The target was an RCK N-terminal domain-containing protein from a Bacillota bacterium, and the sequence used may represent a single domain of it.

Target sequence: MAIRNKILIIGAGRLGSIIADRASSRGENVIVLDEKDSSFRKLDEAFTGFKVTGDATDITLLKQDCYIDSVEEVVIVTGNDNTNLFLAHLCAIIFKIPKVYVRFDDPDKDILINGVPNVKAVYPSDLSANKFFQIEAEGNK

The site was a mostly helical surface with a hydrophobic center and polar, charged edges. An 84-residue minibinder faced it with its second and third helices and the loop between them.

Starting binder sequence: MIKELEEAVKKKDKEALKEKIEEAKKILKDFAEENKDDKRKQKKIAVIKSQLDFLAKNIKKGFDKEEAKEKQKIIEFIIFLMKQ

The two are predicted to dock like this:
């Protein structure tokens, strides 16, 4: 029996809660962290992971409550780009997590992660804008 | 007694981190002057400055020895990336 991937999801806003629900439904061992307990209301009733309330920049909380030393994959999707950049560096360089995925609204943040091989960024605003123009072009025909 | 010693160590580690951030800001300022005509480096400098300001602001909340040590390593790595 294979050991399931331990995934830490930092940020339980709309994007983070969707990712947490999907990871849980795939059978991943999920921990979701948000600074507000009320954010977890967005999680599906079928969600089976662990919920941690606290400050993601608190290294003691990451170690003791999120078990970050044993995390294989981290998804960093808070609403603050500077928080996300710090966490990406912390997770990749200090904790040496093999797979670090990070959200940025500002693509200029990419400048400080291109040199970090285990970090990959996602730009939701760019993705959404691309989809809007794709739909617009289809509707004009 | 032991608690008093631990709190004194935390205060010194916090001040050391503040000094490291100020040192990094000075290095960044010098690098910005040396490269004022390089558009790509100016963008990198702006991102680094924003991150250093974030780290300085973050010190004021819940501080411990491990936080200071790890944040200093990240600052050094950021400065290393700047010089590439």
């Amino acid at each position: 029996m294979a050991i399931r991937n331990k995934i830490l999801i930092i940020g339980a806003g709309r994007l983070g809660s969707i990712i947490a629900d999907r990871a849980s439904s795939r059978g991943e061992n999920v921990i979701v962290l948000d600074e507000k307990d009320s954010s977890f209301r967005k999680l599906d009733e079928a969600f089976t992971g662990f919920k941690v309330t606290g400050d993601a920049t608190d290294i003691t909380l990451l170690k003791q409550d999120c078990y970050i030393d044993s995390v294989e994959e981290v998804v960093i999707v808070t609403g603050n780009d500077n928080t996300n950049l710090f966490l990406a560096h912390l997770c990749a360089i200090i904790f040496k997590i093999p797979k670090v995925y990070v959200r940025f609204d500002d693509p200029d943040k990419d400048i400080l992660i291109n040199g970090v091989p285990n970090v990959k960024a996602v730009y939701p605003s760019d993705l959404s804008a691309n989809k809007f123009f794709q739909i617009e072009a289809e509707g004009n025909k | 007694m032991i608690k008093e010693l631990e709190e004194a160590v935390k205060k010194k580690d916090k001040e050391a981190l503040k000094e490291k951030i100020e040192e990094a800001k000075k290095i960044l300022k010098d690098f910005a002057e040396e490269n004022k005509d390089d558009k790509r480096k100016q963008k990198k400098i702006a991102v680094i400055k924003s991150q250093l300001d974030f780290l300085a602001k973050n010190i004021k909340k819940g501080f411990d020895k491990e936080e200071a040590k790890e944040k200093q390593k990240i600052i050094e790595f950021i400065i290393f990336l700047m010089k590439q």

All structures and shifts in binding described here were computed from modelled interfaces, not measured. Each round altered the running best, initially the starting design, and changes were carried forward only where stated.

## Round 1: K44F+N58L+E67M

Binder K44 lay against target I111, binder N58 hydrogen-bonded to target T57, and binder E67 touched target I59. Per the model, K44F+N58L+E67M probably impaired recognition of the target severely. The variant could not be placed reliably. Making three polar side chains hydrophobic may have been too disruptive, but no single change could be blamed.

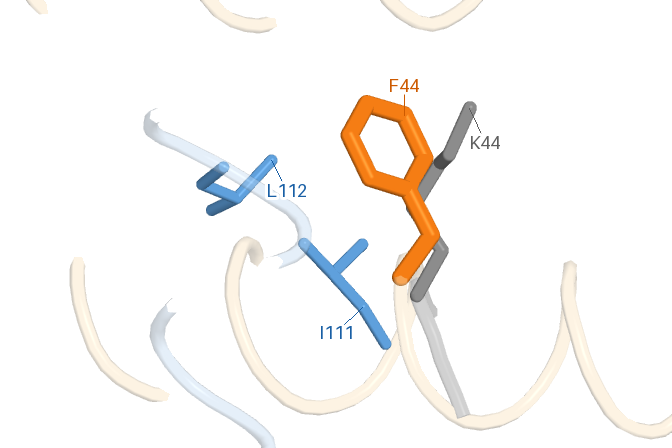
K44F near target I111 and L112, overlaid on the earlier pose, with the old side chain gray, the new one orange and target residues blue. Here and below, any dashes link polar atoms that lie close in one sampled model; the description keeps to bonds found in a majority of the models.

## Round 2: S50I

Binder S50, on helix 2, formed a hydrogen bond with target N82. Following S50I, the target was predicted to be bound far worse than by the running best. No dependable pose emerged. Isoleucine has no side-chain group for hydrogen bonding, and its branched bulk probably suited this polar spot poorly.

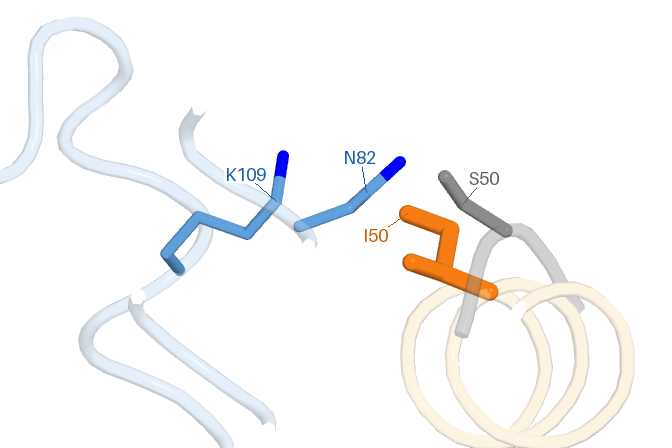
S50I near target N82 and K109, overlaid on the earlier pose.

## Round 3: I48M

Binder I48 rested against target L112. The model's output for I48M was greatly impaired binding, with the binder's position left uncertain. Methionine is also hydrophobic, but longer and more flexible, so the compact shape of isoleucine may have mattered.

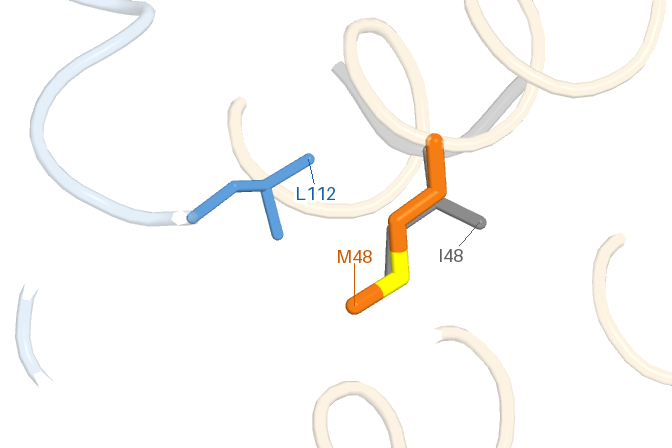
I48M beside target L112.

## Round 4: F54N

The ring of binder F54 lay across target N82, T83 and F86. The predicted outcome of F54N was a large loss of binding. The model settled on no clear arrangement, plausibly because a small amide could not replace a broad aromatic surface at the center of the interface.

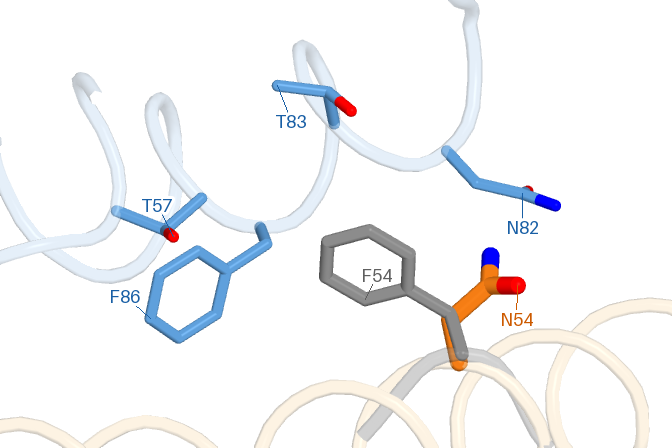
F54N near target T57, N82, T83 and F86, overlaid on the earlier pose.

## Round 5: K44L+Q51L+E70N

Binder K44 touched target I111, binder Q51 hydrogen-bonded to the target's N82 backbone and met its L85, and binder E70 lay against target I59 and I94. According to the model, K44L+Q51L+E70N probably weakened recognition greatly. No trustworthy complex resulted. Leucine could not have kept the glutamine's hydrogen bond, although either accompanying change might also have been costly.

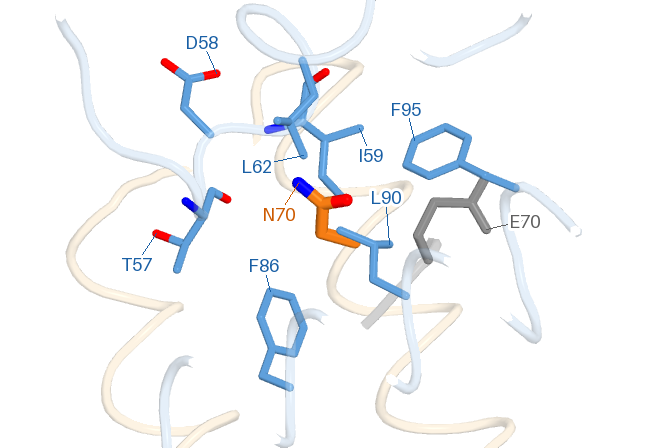
E70N near target I59, F86 and L90, overlaid on the earlier pose.

## Round 6: I48R

This change put arginine where binder I48 met target L112. Following I48R, the target was expected to be bound much less well than by the running best. The binding geometry was unresolved. A long, charged side chain is a poor partner for leucine, and the earlier methionine result suggested that shape counted too.

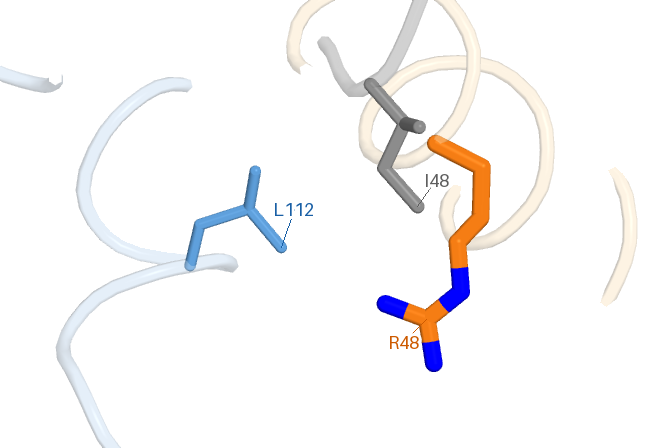
I48R beside target L112, overlaid on the earlier pose.

## Round 7: E70R

Binder E70, on helix 3, contacted target I59 and I94. For E70R, the model returned sharply impaired binding and no reliable placement. Arginine may have been too large for the space, or its positive charge unwelcome near target K63.

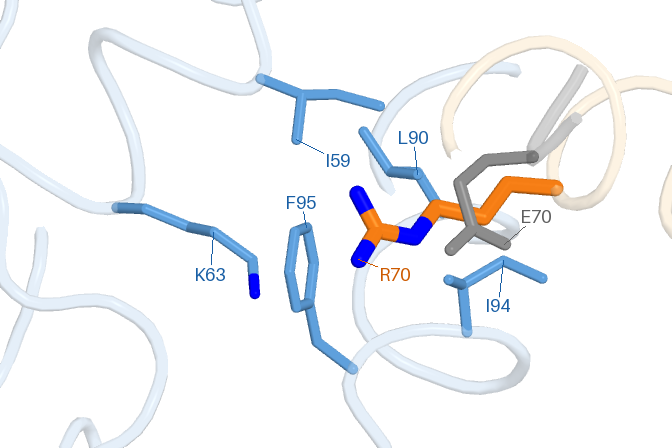
E70R among target I59, K63, L90, I94 and F95.

## Round 8: I48Y+S50H+D64H

Binder I48 touched target L112, and binder S50 hydrogen-bonded to target N82. In the binder's loop, D64 hydrogen-bonded to target T60 near the like charge of target D58. The computed outcome of I48Y+S50H+D64H was a steep loss of binding. The added rings may have crowded the interface, but without a credible pose the cause remained open.

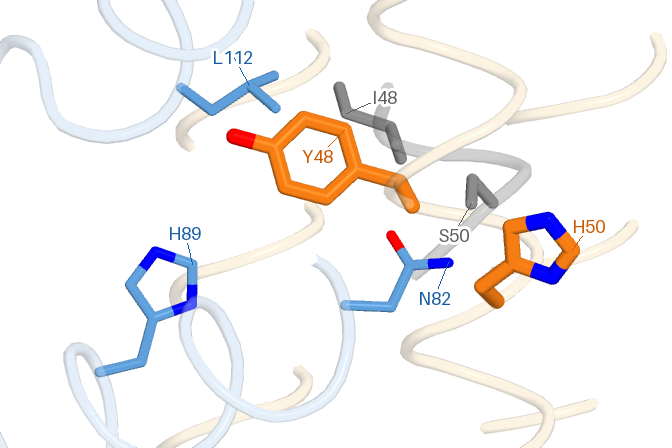
S50H+I48Y with target N82, H89 and L112.

## Round 9: S50E

Glutamate replaced binder S50, the hydrogen-bond partner of target N82. Per the model, S50E probably enhanced recognition of the target, and the variant became the running best. Binder E50 kept the hydrogen bond, nestled against target N82 and formed a salt bridge with target K109. Unlike isoleucine or histidine, it offered a negative charge to that lysine, which likely explained the gain.

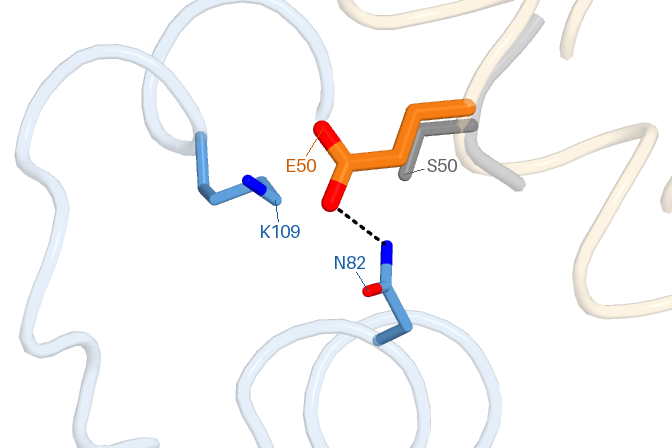
S50E with target N82 and K109.

## Round 10: K44R+D64E+E66Q

Binder K44 touched target I111, binder D64 hydrogen-bonded to target T60, and binder E66 lay against target K63 in a salt bridge. Following K44R+D64E+E66Q, predicted binding was far worse than for the running best.

Binder R44 still met target I111, binder E64 had no stable partner, and binder Q66 hydrogen-bonded to target T60. The binder shifted, separating its K43, K61 and E67 from target I111, D55 and I59, respectively. Disruption around the loop may have contributed, though the changes were not tested separately.

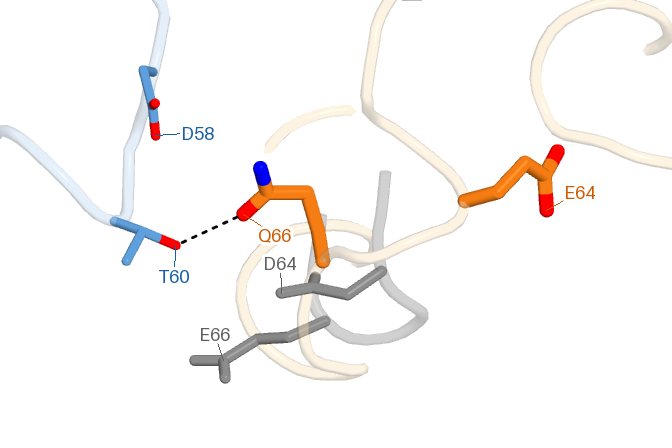
E66Q+D64E near target D58 and T60, with the old binder overlaid on the new pose.

## Round 11: E67D

Binder E67, early in helix 3, leaned on target I59. The model's output for E67D was improved binding, and the change joined S50E in the running best. Binder D67 still touched target I59 and now hydrogen-bonded to the backbone of target I59 and T60. The shorter side chain apparently positioned its carboxylate well enough to outweigh repulsion from nearby target D58.

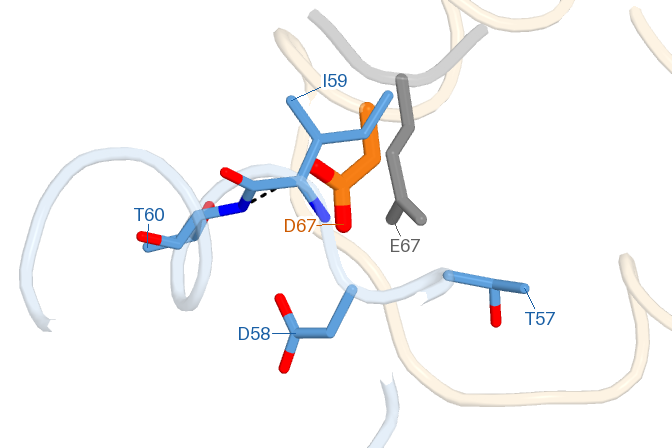
E67D with target T57, D58, I59 and T60.

## Round 12: V47L

Binder V47 sat among target D108, K109 and L112. The modelled outcome of V47L was a large loss of binding. Leucine kept the same neighbors, but the binder moved: its Q51 lost a hydrogen bond to target N82, and its K69 and E70 approached the like charges of target K63 and D58. Although other repulsions eased and binder E70 gained a hydrogen bond, the extra bulk probably forced a poorer overall fit.

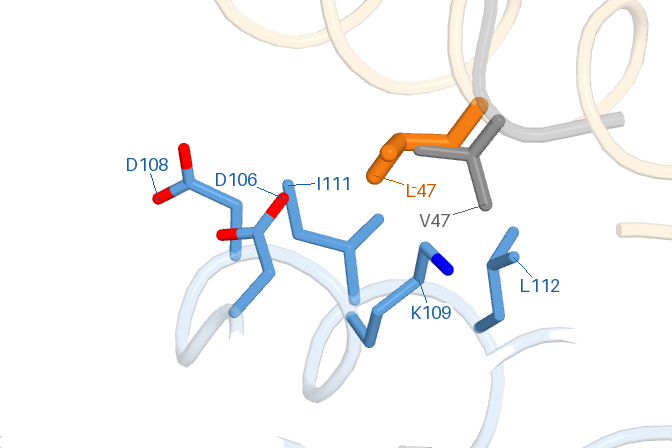
V47L among target D106, D108, K109, I111 and L112.

## Round 13: E70D

This change shortened binder E70, which lay against target I59 and I94. Per the model, E70D probably damaged recognition severely. Aspartate touched the same residues, so the contacts did not explain the result. Together with E70R, it suggested a narrow preference for glutamate that charge alone could not satisfy.

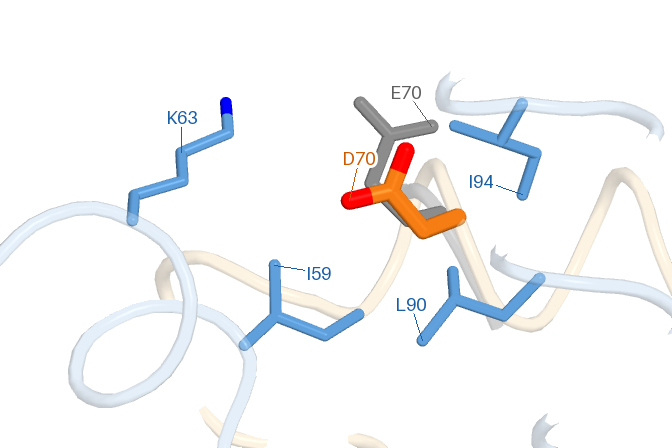
E70D among target I59, K63, L90 and I94.

## Round 14: R40Y+D64K+E66Q

Binder R40 had no lasting target contact, binder D64 hydrogen-bonded to target T60, and binder E66 paired with target K63. Following R40Y+D64K+E66Q, the target was predicted to be bound better than by the running best, and all three changes were carried forward.

Binder Y40 settled against target I111, and binder K64 lay along target D58 in a salt bridge. Binder Q66 only grazed target T60, while binder D67 gained a hydrogen bond to that threonine and binder E70 took over the pairing with target K63. Better charge matching and the added aromatic contact were both plausible contributors, but neither was isolated.

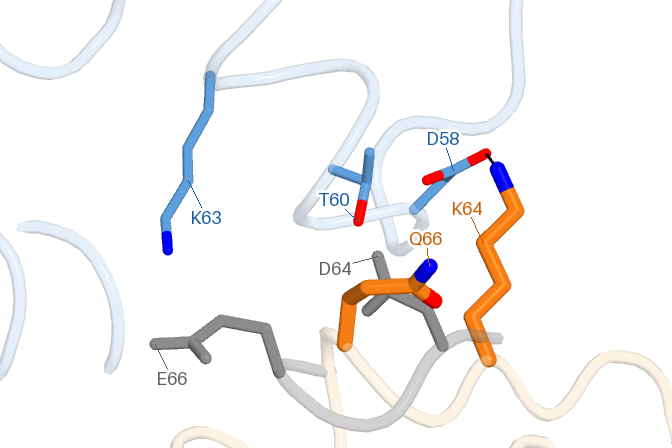
D64K+E66Q with target D58, T60 and K63.

## Round 15: N58V

Binder N58 formed a hydrogen bond with target T57. For N58V, the model reported heavily impaired binding. Valine still touched the threonine but could not hydrogen-bond to it, suggesting that this position needed a polar partner as well as physical contact.

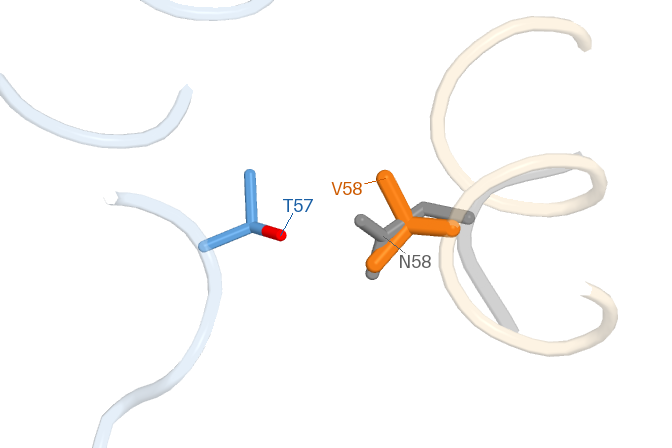
N58V beside target T57.

## Round 16: K12A+L55I+K73Q

Binder K12, on helix 1, had no regular target partner, while binder L55 and K73 touched target F86 and I94, respectively. The predicted outcome of K12A+L55I+K73Q was a major loss of binding.

Neither A12 nor I55 of the binder held a contact, and its Q73 met target F86 and L90. The pose shifted, and despite some new contacts, binder Q51 and N58 lost hydrogen bonds to target N82 and T57. Altered packing around target F86 may have been responsible.

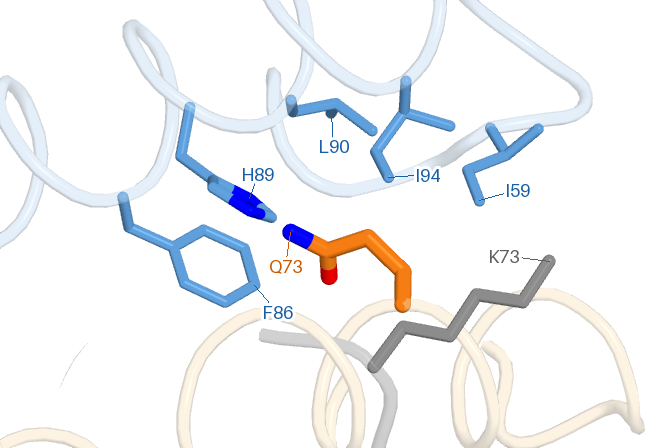
K73Q near target F86, L90 and I94, with the old binder overlaid on the new pose.

## Round 17: I45V

Binder I45, on helix 2, made no persistent contact with the target. According to the model, I45V probably left recognition intact, and the running best retained isoleucine. Valine also stayed clear of the target, which presumably made the missing methyl group unimportant.

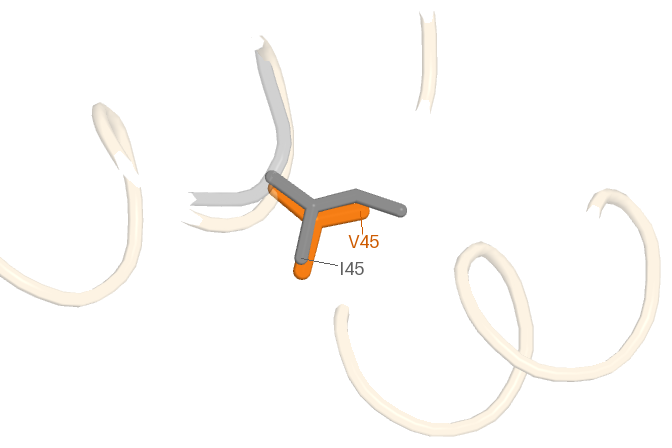
I45V, with no target residue close enough to be drawn.

## Round 18: V47L+K73Q+I74L

Binder V47 met target D108, K109 and L112, binder K73 touched target I94, and binder I74 nestled among target F86, H89, L90 and I94. Following V47L+K73Q+I74L, the target was expected to be bound far worse than by the running best.

Binder L47 additionally reached target I111, and binder Q73 added target F86 and L90, but binder L74 retained only target F86. The binder moved, and its N58 lost the hydrogen bond to target T57. V47L had been costly alone, so the effect of the other changes remained uncertain.

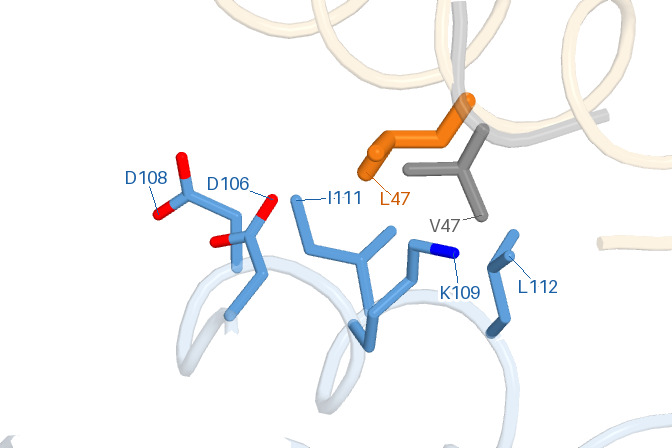
V47L with target D106, D108, K109, I111 and L112.

## Round 19: I48F+L55A+K71R

Binder I48 touched target L112, binder L55 met target F86, and binder K71 spanned target I59 and F86. The model's output for I48F+L55A+K71R was strongly impaired binding.

Binder F48 still reached target L112, but binder A55 lost contact and binder R71 kept only target F86. Other contacts rearranged, and binder N58 again lost its hydrogen bond. Thinner packing at binder position 55 and extra bulk at position 48 were both possible causes.

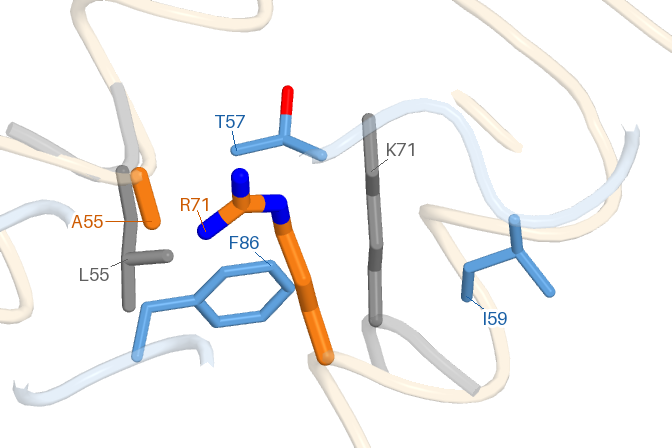
K71R+L55A with target T57, I59 and F86.

## The resulting design

The best design overall came from round 14 and carried R40Y+S50E+D64K+E66Q+E67D. It was predicted to bind far better than the starting design, with a confidently modelled interface.

Final binder sequence: MIKELEEAVKKKDKEALKEKIEEAKKILKDFAEENKDDKYKQKKIAVIKEQLDFLAKNIKKGFKKQDAKEKQKIIEFIIFLMKQ

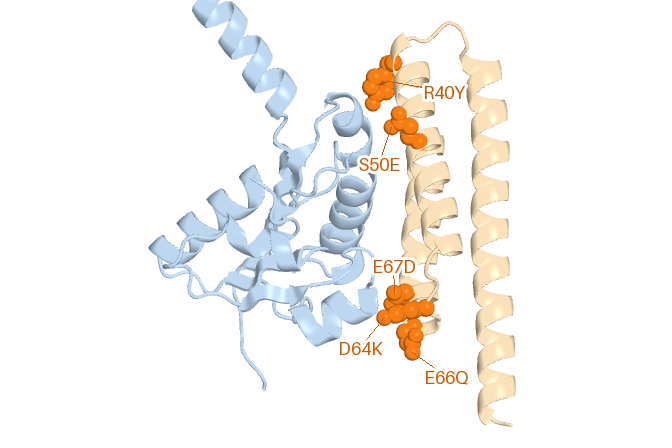
The final complex, with the target pale blue, the binder pale orange and side chains that differ from the start as orange spheres.

## What the target wants from a binder

The predictions favored preserving the hydrophobic center: an aromatic F54 and aliphatic L55 and I74 on the binder around target F86, and compact, branched V47 and I48 on the binder against target L112. Single changes supported this at binder positions 47, 48 and 54, whereas positions 55 and 74 were varied only in combinations. The binder's amides Q51 and N58 supplied hydrogen bonds to target N82 and T57, and its glutamate at position 70 touched target I59 and paired with target K63.

The predicted gains came at the edges. They favored a binder glutamate at position 50 to meet target K109 and a short aspartate at position 67 to meet the backbone of target I59 and T60. Binder Y40 against target I111, binder K64 opposite target D58, and binder Q66 were favored as a set.

In the binder, the predictions argued against longer side chains at positions 47 and 48, a small polar residue at 54, hydrophobic replacements at 50 and 58, and shortening or reversing the charge of E70. Chemical similarity was a poor guide: the same glutamate-to-aspartate change improved predicted binding at position 67 and greatly weakened it at position 70.